Biochemist: The target is probable chorismate pyruvate-lyase 1 from Pseudomonas entomophila: MDNLWTSLPLPGLSDDQRHWLFAPGSLTLRLKALGRFSLEVTQQRIDFPEPGEAHALGCTTDSPAWIREVALKIDDQVMVCARSLTPMRERRPAWPELAGYGGEPLGSMLYNTPDIHRGAFECQRPQADDPLSRLATSLGQPSGKLLARRSRFLRDGQPLLIAECFVEGFWALLQERSAPLKLAI

The starting minibinder is: NEDEEAEKDEQREIKLFLKLVPKNFAKVVKEKKVSEEQAEGFGKFLIKNTDKFIKFVKQVMKLSKTAPFPSDKALERFAKRFVQVSYRQFLASQ

Here is the predicted structure of the unmutated complex.
Amino acid sequence: MDNLWTSLPLPGLSDDQRHWLFAPGSLTLRLKALGRFSLEVTQQRIDFPEPGEAHALGCTTDSPAWIREVALKIDDQVMVCARSLTPMRERRPAWPELAGYGGEPLGSMLYNTPDIHRGAFECQRPQADDPLSRLATSLGQPSGKLLARRSRFLRDGQPLLIAECFVEGFWALLQERSAPLKLAI
Amino acid sequence: NEDEEAEKDEQREIKLFLKLVPKNFAKVVKEKKVSEEQAEGFGKFLIKNTDKFIKFVKQVMKLSKTAPFPSDKALERFAKRFVQVSYRQFLASQ
Repeated sequence: MDNLWTSLPLPGLSDDQRHWLFAPGSLTLRLKALGRFSLEVTQQRIDFPEPGEAHALGCTTDSPAWIREVALKIDDQVMVCARSLTPMRERRPAWPELAGYGGEPLGSMLYNTPDIHRGAFECQRPQADDPLSRLATSLGQPSGKLLARRSRFLRDGQPLLIAECFVEGFWALLQERSAPLKLAI
Repeated sequence: NEDEEAEKDEQREIKLFLKLVPKNFAKVVKEKKVSEEQAEGFGKFLIKNTDKFIKFVKQVMKLSKTAPFPSDKALERFAKRFVQVSYRQFLASQ
């Protein structure tokens, strides 16, 4: 089984994990509520998509794509690794904004534009050879406890695939910063 | 400045890619035991695919202002796969 993405909640998810994997809206805004947010573009390149990525994009592994990989940080610590793909077309990338957006989060463009349709979230626990696991490892993050979500955006029939991988340390940070008032008298 | 550095990287990467395509063409012809007649057709197909890809690279670099390959090793791996994919596409177009 090469593609482990599912639209159903994975077994063993906590309530917080289920919420963050499937919550609609801006991940960036939710991350900003946890601390000082920053974004680092770690790579942008032309490459061939993996089989599950090609399937989600409606293309083949023979179809080159523009790939943008970023680290989303809270208080300078990597908490989310993200990987976005759009197919290369004969005259330009299917979503030129992915190539030209620089170090800005994509969120405001994606959530404020009525001509963009977002597909359902899918989630997985990425295996060690998954591109998200390799990205997390390249950023010094353990690969064994990763949780990932993805969704596909369509504009004029052109796909943009965004996958977001929560690293193990994210859940500890969330628990630490989400439980203060019950400890007060 | 960033535009000049991106243009230099574009020129270097395109030049390297254009050297790698014929090398990988020869490998595919040998490894897949491509007949002399089929190799001519594949070669013509590959030239057209390469021209289309160079257009992609130029457009992407104009938009992103960064080189589209993180290292020479990454470019070499892509060039190998590009030629292999082009061969499969050539066969499908037969």

Structural biologist: Every structure and outcome here comes from computed predictions rather than measurements.

Biochemist: Binder Ser64, in helix 2, rests against target Trp66 and Ala99. Can I order serine 64 to valine without worrying about losing binding?

Structural biologist: No, predicted binding drops, so the start remains the running best. Valine touches the same two residues, and the contacts don't explain the loss.

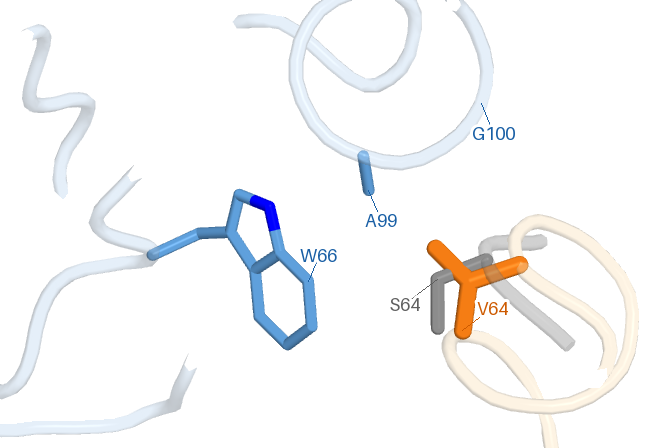
Serine 64 to valine beside target Trp66, Ala99 and Gly100, with the old side chain gray, the new one orange and target residues blue. These views use one predicted model apiece and draw its polar contacts as dashes; the description keeps to bonds found in a majority of the models.

Biochemist: Binder Gln59, also in helix 2, touches target Arg92. How would you tag glutamine 59 to tyrosine plus serine 64 to valine: better, worse or tie?

Structural biologist: A predicted tie, so neither is kept. Tyr59 meets target Pro93 instead, Val64 stays against target Trp66 and Ala99, and the binder shifts. That adjustment may offset the valine's cost.

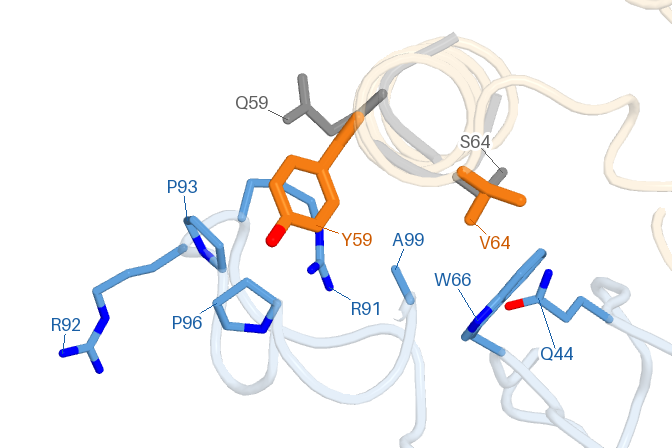
Glutamine 59 to tyrosine and serine 64 to valine, with target Trp66, Arg92, Pro93 and Ala99.

Biochemist: Binder Phe56 in helix 2 touches target Met88, while Pro68, in the following loop, lies against target Ile46 and shares a backbone hydrogen bond with it. If phenylalanine 56 to glutamate and proline 68 to leucine were the only differences from the running best, would binding remain the same?

Structural biologist: No, it is predicted to increase, and both carry forward. Glu56 reaches target Met88, Arg89 and Glu90. Leu68 keeps the proline's interactions and adds target Trp66, a suitable partner for a hydrophobic side chain. Broader packing may explain the gain, but neither mutation can be credited alone.

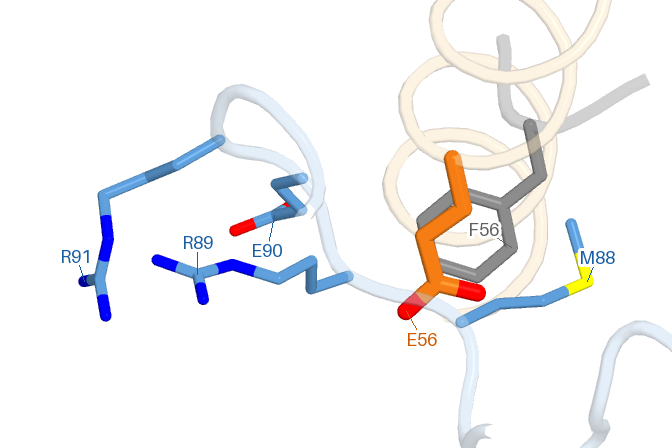
Phenylalanine 56 to glutamate, with target Met88, Arg89, Glu90 and Arg91.

Biochemist: Binder Phe78, in helix 3, contacts target Ile46, Asp47, Phe48 and Pro64. Imagine a variant differing only by phenylalanine 78 to leucine. How would its affinity compare?

Structural biologist: Predicted affinity is far lower, so Phe78 stays. Of those target residues, leucine reaches only Phe48. It probably cannot span the patch that the broad ring covers.

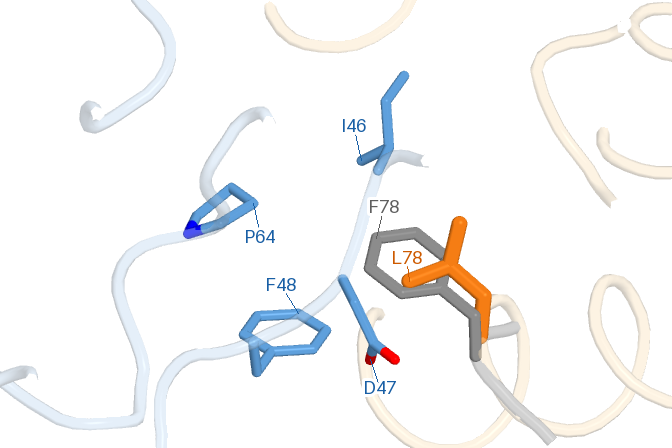
Phenylalanine 78 to leucine, with target Ile46, Asp47, Phe48 and Pro64.

Biochemist: Binder Gln89, in helix 3, just grazes target Asp62. Can I safely order glutamine 89 to arginine?

Structural biologist: Probably not: predicted binding seems to fall, and Gln89 stays. Arginine makes fuller contact with target Asp62 but forms no salt bridge, so the added charge may bring little benefit.

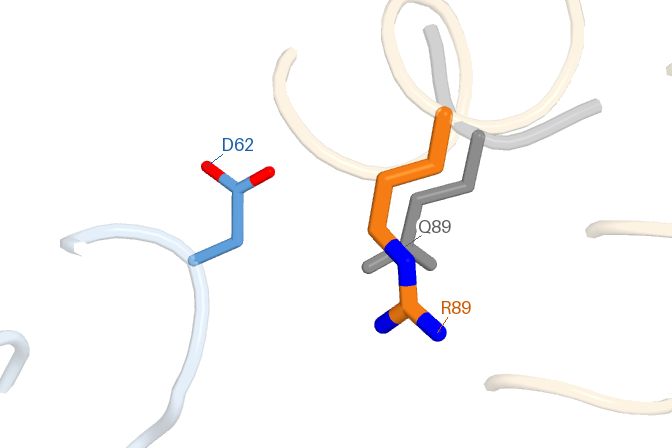
Glutamine 89 to arginine, with target Asp62.

Biochemist: Binder Glu56 lies along target Met88, Arg89 and Glu90, and Ser64 now only brushes target Trp66 and Ala99. Is glutamate 56 to glutamine with serine 64 to valine better, worse or a tie?

Structural biologist: Worse in the predictions, so both are dropped. Gln56 retains target Met88 and Glu90 and hydrogen bonds to the Arg89 backbone, while Val64 presses against target Trp66 and Ala99. The valine is unfavorable alone in the starting design, so glutamine may not be to blame.

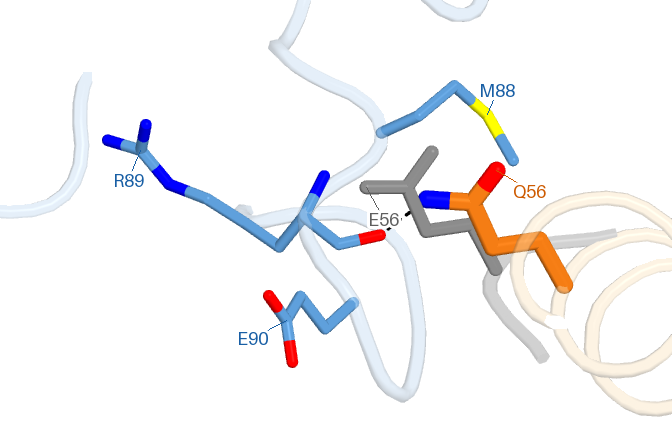
Glutamate 56 to glutamine, with target Met88, Arg89 and Glu90.

Biochemist: Binder Arg81, in helix 3, leans on target Phe48 and hydrogen bonds to the backbone of target Thr61. With arginine 81 to valine alone, would binding remain the same?

Structural biologist: No, it is predicted to fall sharply, so Arg81 stays. The binder docks differently, with Val81 against target Pro64. Valine's short side chain cannot hydrogen bond, which suggests that arginine's reach and polar tip help position the binder.

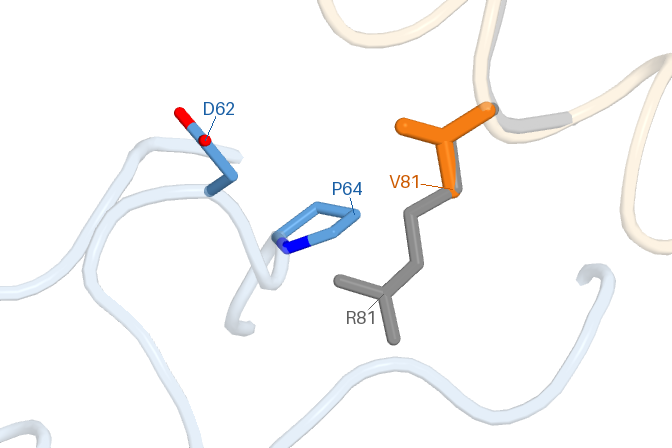
Arginine 81 to valine, with the old binder overlaid on the new pose beside target Asp62 and Pro64.

Biochemist: Binder loop residue Phe69 touches target Ile46, and Glu56 still meets target Met88 through Glu90. Imagine glutamate 56 to tyrosine with phenylalanine 69 to leucine. How would affinity compare?

Structural biologist: Computed affinity is lower, and neither is kept. Tyr56 contacts target Ile46, Met88, Arg92 and Pro93, while Leu69 trades target Ile46 for Arg45. Either redirected side chain could be responsible.

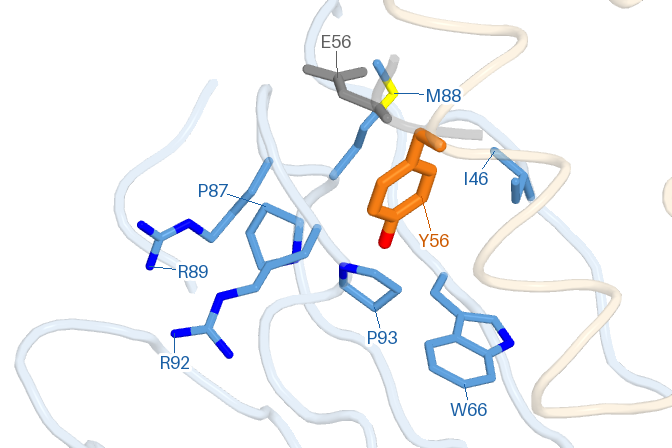
Glutamate 56 to tyrosine, with target Ile46, Met88, Arg92 and Pro93.

Biochemist: Binder Val57 in helix 2 scarcely reaches target Ile46 and Met88, and Val85 in helix 3 touches target Asp62. Can I order valine 57 to leucine with valine 85 to asparagine without losing binding?

Structural biologist: No, expect a large drop, so both valines stay. Leu57 settles against target Ile46 and Asn85 hydrogen bonds to target Asp62, but binder Lys55 and Gln59 lose their contacts with target Glu90. The new interactions may come at the expense of the fit elsewhere, though the two effects cannot be separated.

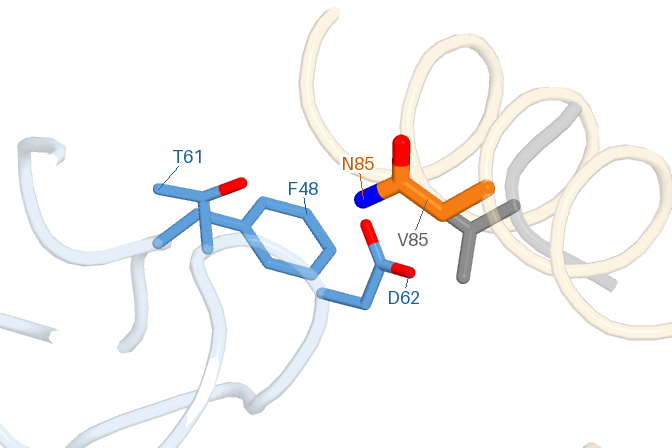
Valine 85 to asparagine, with target Phe48, Thr61 and Asp62.

Biochemist: Back to binder Glu56, against target Met88, Arg89 and Glu90. Tag glutamate 56 to methionine: better, worse or tie.

Structural biologist: Better by prediction, and it becomes the running best. Methionine touches the same three residues, so the gain may lie in chemistry. Its flexible, nonpolar chain should suit target Met88, and it removes a negative charge beside target Glu90.

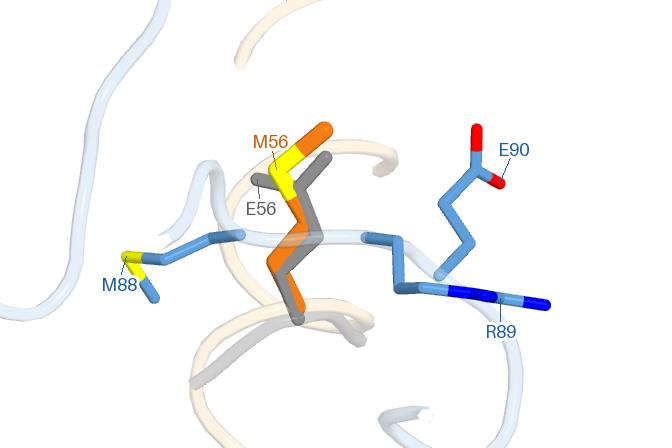
Glutamate 56 to methionine, with target Met88, Arg89 and Glu90.

Biochemist: Binder Gln59 now touches target Glu90 and Arg91, with a hydrogen bond to the Glu90 backbone. If glutamine 59 to tyrosine were the only difference, would binding remain the same?

Structural biologist: Yes, predicted binding is about the same, and Gln59 stays. Tyrosine lies against target Arg92, Pro93 and Pro96 instead. Ring packing against the prolines may compensate for the lost hydrogen bond.

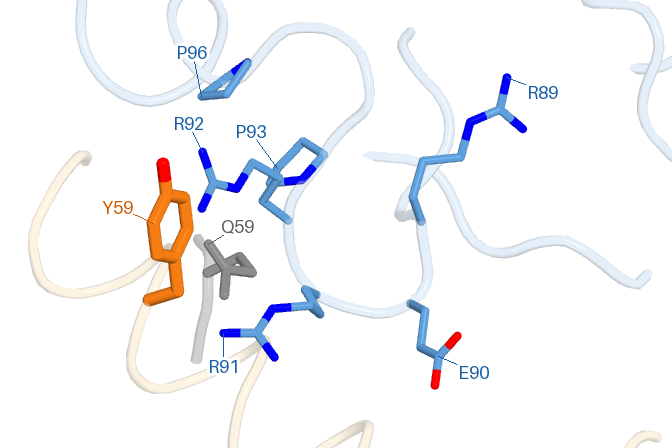
Glutamine 59 to tyrosine, with target Glu90, Arg91, Arg92, Pro93 and Pro96.

Biochemist: Imagine phenylalanine 78 to tyrosine, where the binder's ring covers target Ile46, Asp47, Phe48 and Pro64. How would affinity compare?

Structural biologist: Modelled affinity is comparable, so Phe78 remains. Tyrosine keeps all those partners. Set beside the leucine result, this suggests that the aromatic ring matters and the hydroxyl is simply tolerated.

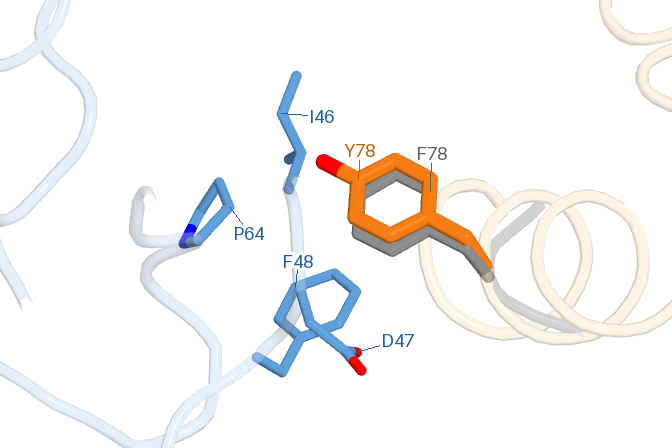
Phenylalanine 78 to tyrosine, with target Ile46, Asp47, Phe48 and Pro64.

Biochemist: Binder Ser64 currently contacts target Ala99. Can I order serine 64 to isoleucine without worry?

Structural biologist: Yes, binding is expected to hold steady, though the running best keeps serine. Isoleucine reaches target Gln44 and Trp66 instead. It is larger than valine and similarly branched, so bulk alone seems unlikely to explain valine's cost.

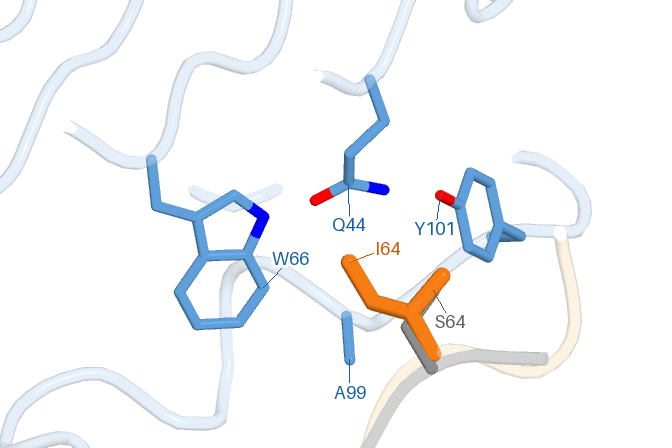
Serine 64 to isoleucine, with target Gln44, Trp66, Ala99 and Tyr101.

Biochemist: Binder Leu68 touches target Ile46 and Trp66, with its backbone hydrogen bonded to Ile46. Is leucine 68 to tryptophan better, worse or a tie?

Structural biologist: Far worse in the predictions, so Leu68 stays. Tryptophan keeps both interactions with target Ile46 but loses Trp66, and binder Phe53 loses target Pro64 and Met88. The large, rigid ring probably fits poorly and disturbs packing elsewhere.

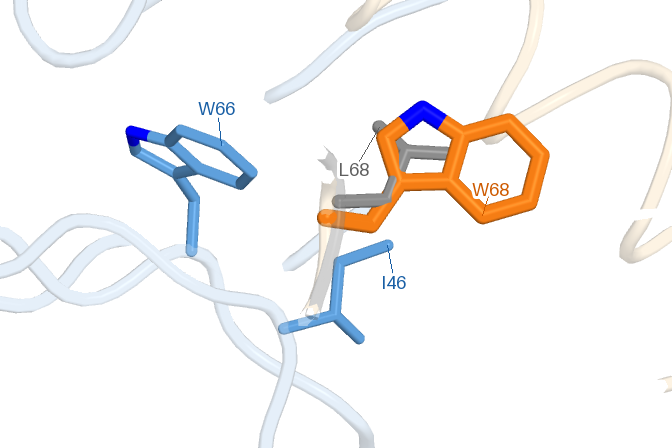
Leucine 68 to tryptophan, with target Ile46 and Trp66.

Biochemist: Binder loop residue Pro70 sits against target Gln43 and Arg45, while Gln89 skims target Asp62. With proline 70 to tyrosine and glutamine 89 to histidine, would binding remain the same?

Structural biologist: No, it is predicted to decrease, and neither carries forward. The binder shifts, and Tyr70 loses target Gln43, keeps Arg45 and hydrogen bonds to the Ile46 backbone. His89 remains at the fringe of target Asp62. Losing proline's rigidity may unsettle the loop, but histidine could contribute too.

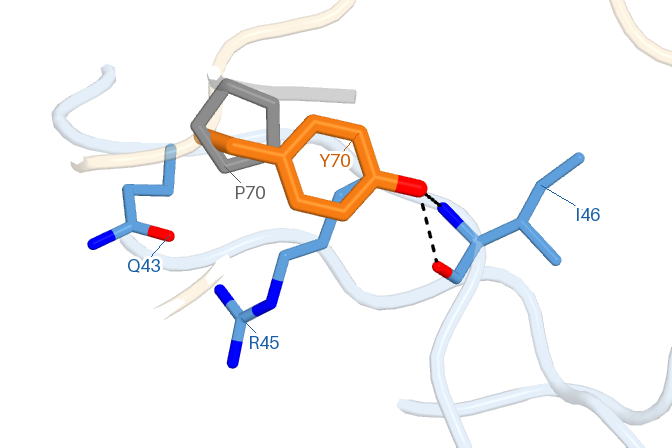
Proline 70 to tyrosine, with target Gln43, Arg45 and Ile46.

Biochemist: Binder Phe53, in helix 2, contacts target Ile46, Pro64 and Met88. Picture phenylalanine 53 to isoleucine alone. How would affinity compare?

Structural biologist: Predicted affinity is roughly unchanged, and Phe53 stays. Isoleucine retains only target Pro64, but binder Val57 picks up target Ile46 and binder Lys52 forms a salt bridge with target Glu90, which may compensate.

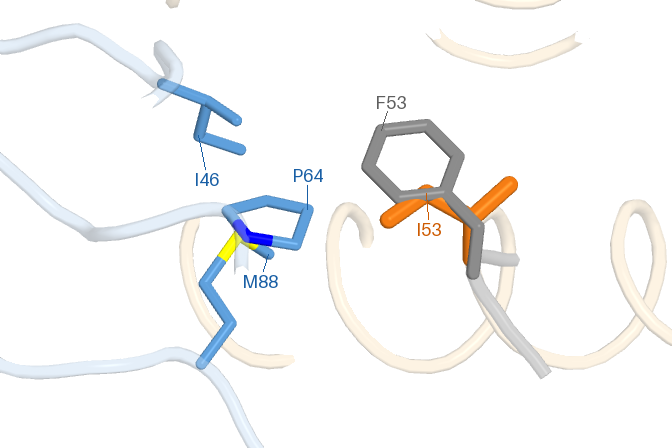
Phenylalanine 53 to isoleucine, with target Ile46, Pro64 and Met88.

Biochemist: Binder Val85 now touches target Phe48 and Asp62. Can I order valine 85 to alanine without losing binding?

Structural biologist: Yes, predicted binding improves slightly, making this the running best. Alanine keeps only target Asp62, and binder Gln59 gains a hydrogen bond to the backbone of target Arg92. A smaller side chain may sit more comfortably beside the charged aspartate.

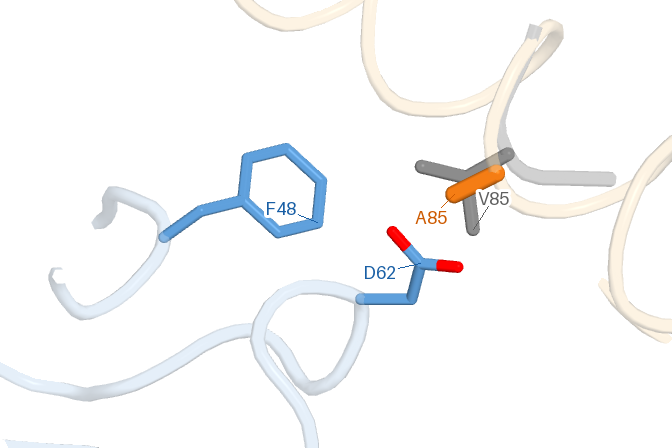
Valine 85 to alanine, with target Phe48 and Asp62.

Biochemist: In this design, binder Ser64 lightly brushes target Gln44, Trp66 and Ala99. Tag serine 64 to valine here: better, worse or tie.

Structural biologist: Worse by prediction, so serine stays. Valine makes fuller contact with target Trp66 and Ala99, but binder Phe53 loses target Pro64 and Met88, and binder Met56 loses target Arg89. Those losses may outweigh the local gain.

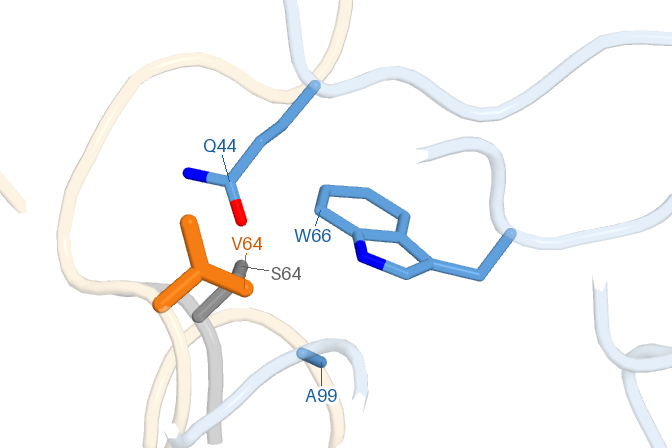
Serine 64 to valine, with target Gln44, Trp66 and Ala99.

Biochemist: Which design is best overall?

Structural biologist: The one combining phenylalanine 56 to methionine, proline 68 to leucine and valine 85 to alanine. It is predicted to bind far better than the start, with a confidently modelled interface. Its sequence is: NEDEEAEKDEQREIKLFLKLVPKNFAKVVKEKKVSEEQAEGFGKFLIKNTDKFIKMVKQVMKLSKTALFPSDKALERFAKRFVQASYRQFLASQ

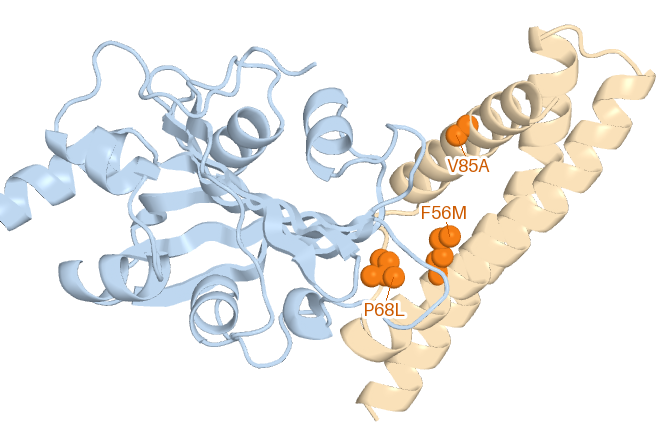
The final complex, with the target pale blue, the binder pale orange and side chains that differ from the start as orange spheres.

Biochemist: What does this target want from a binder?

Structural biologist: On binder helix 3, the predictions favor phenylalanine or tyrosine at 78 to cover target Ile46 through Phe48 and Pro64, and arginine at 81 to reach target Phe48 and Thr61. Beside target Asp62, a small alanine at 85 has a slight edge, and binder Arg88, never varied here, supplies a salt bridge.

In the binder's loop, they favor leucine at 68, with its backbone bonded to target Ile46, and keeping Phe69 and Pro70, although those two change only in double variants. On helix 2, they favor flexible, uncharged methionine at 56 against target Met88 through Glu90. Isoleucine at 53 or 64 and tyrosine at 59 are tolerated.

The predictions argue most strongly against leucine at 78, valine at 81, tryptophan at 68 and leucine at 57 paired with asparagine at 85. Valine at 64 is also best avoided, as probably is arginine at 89. An extra local contact does not guarantee better predicted binding, so judge each mutation across the whole interface.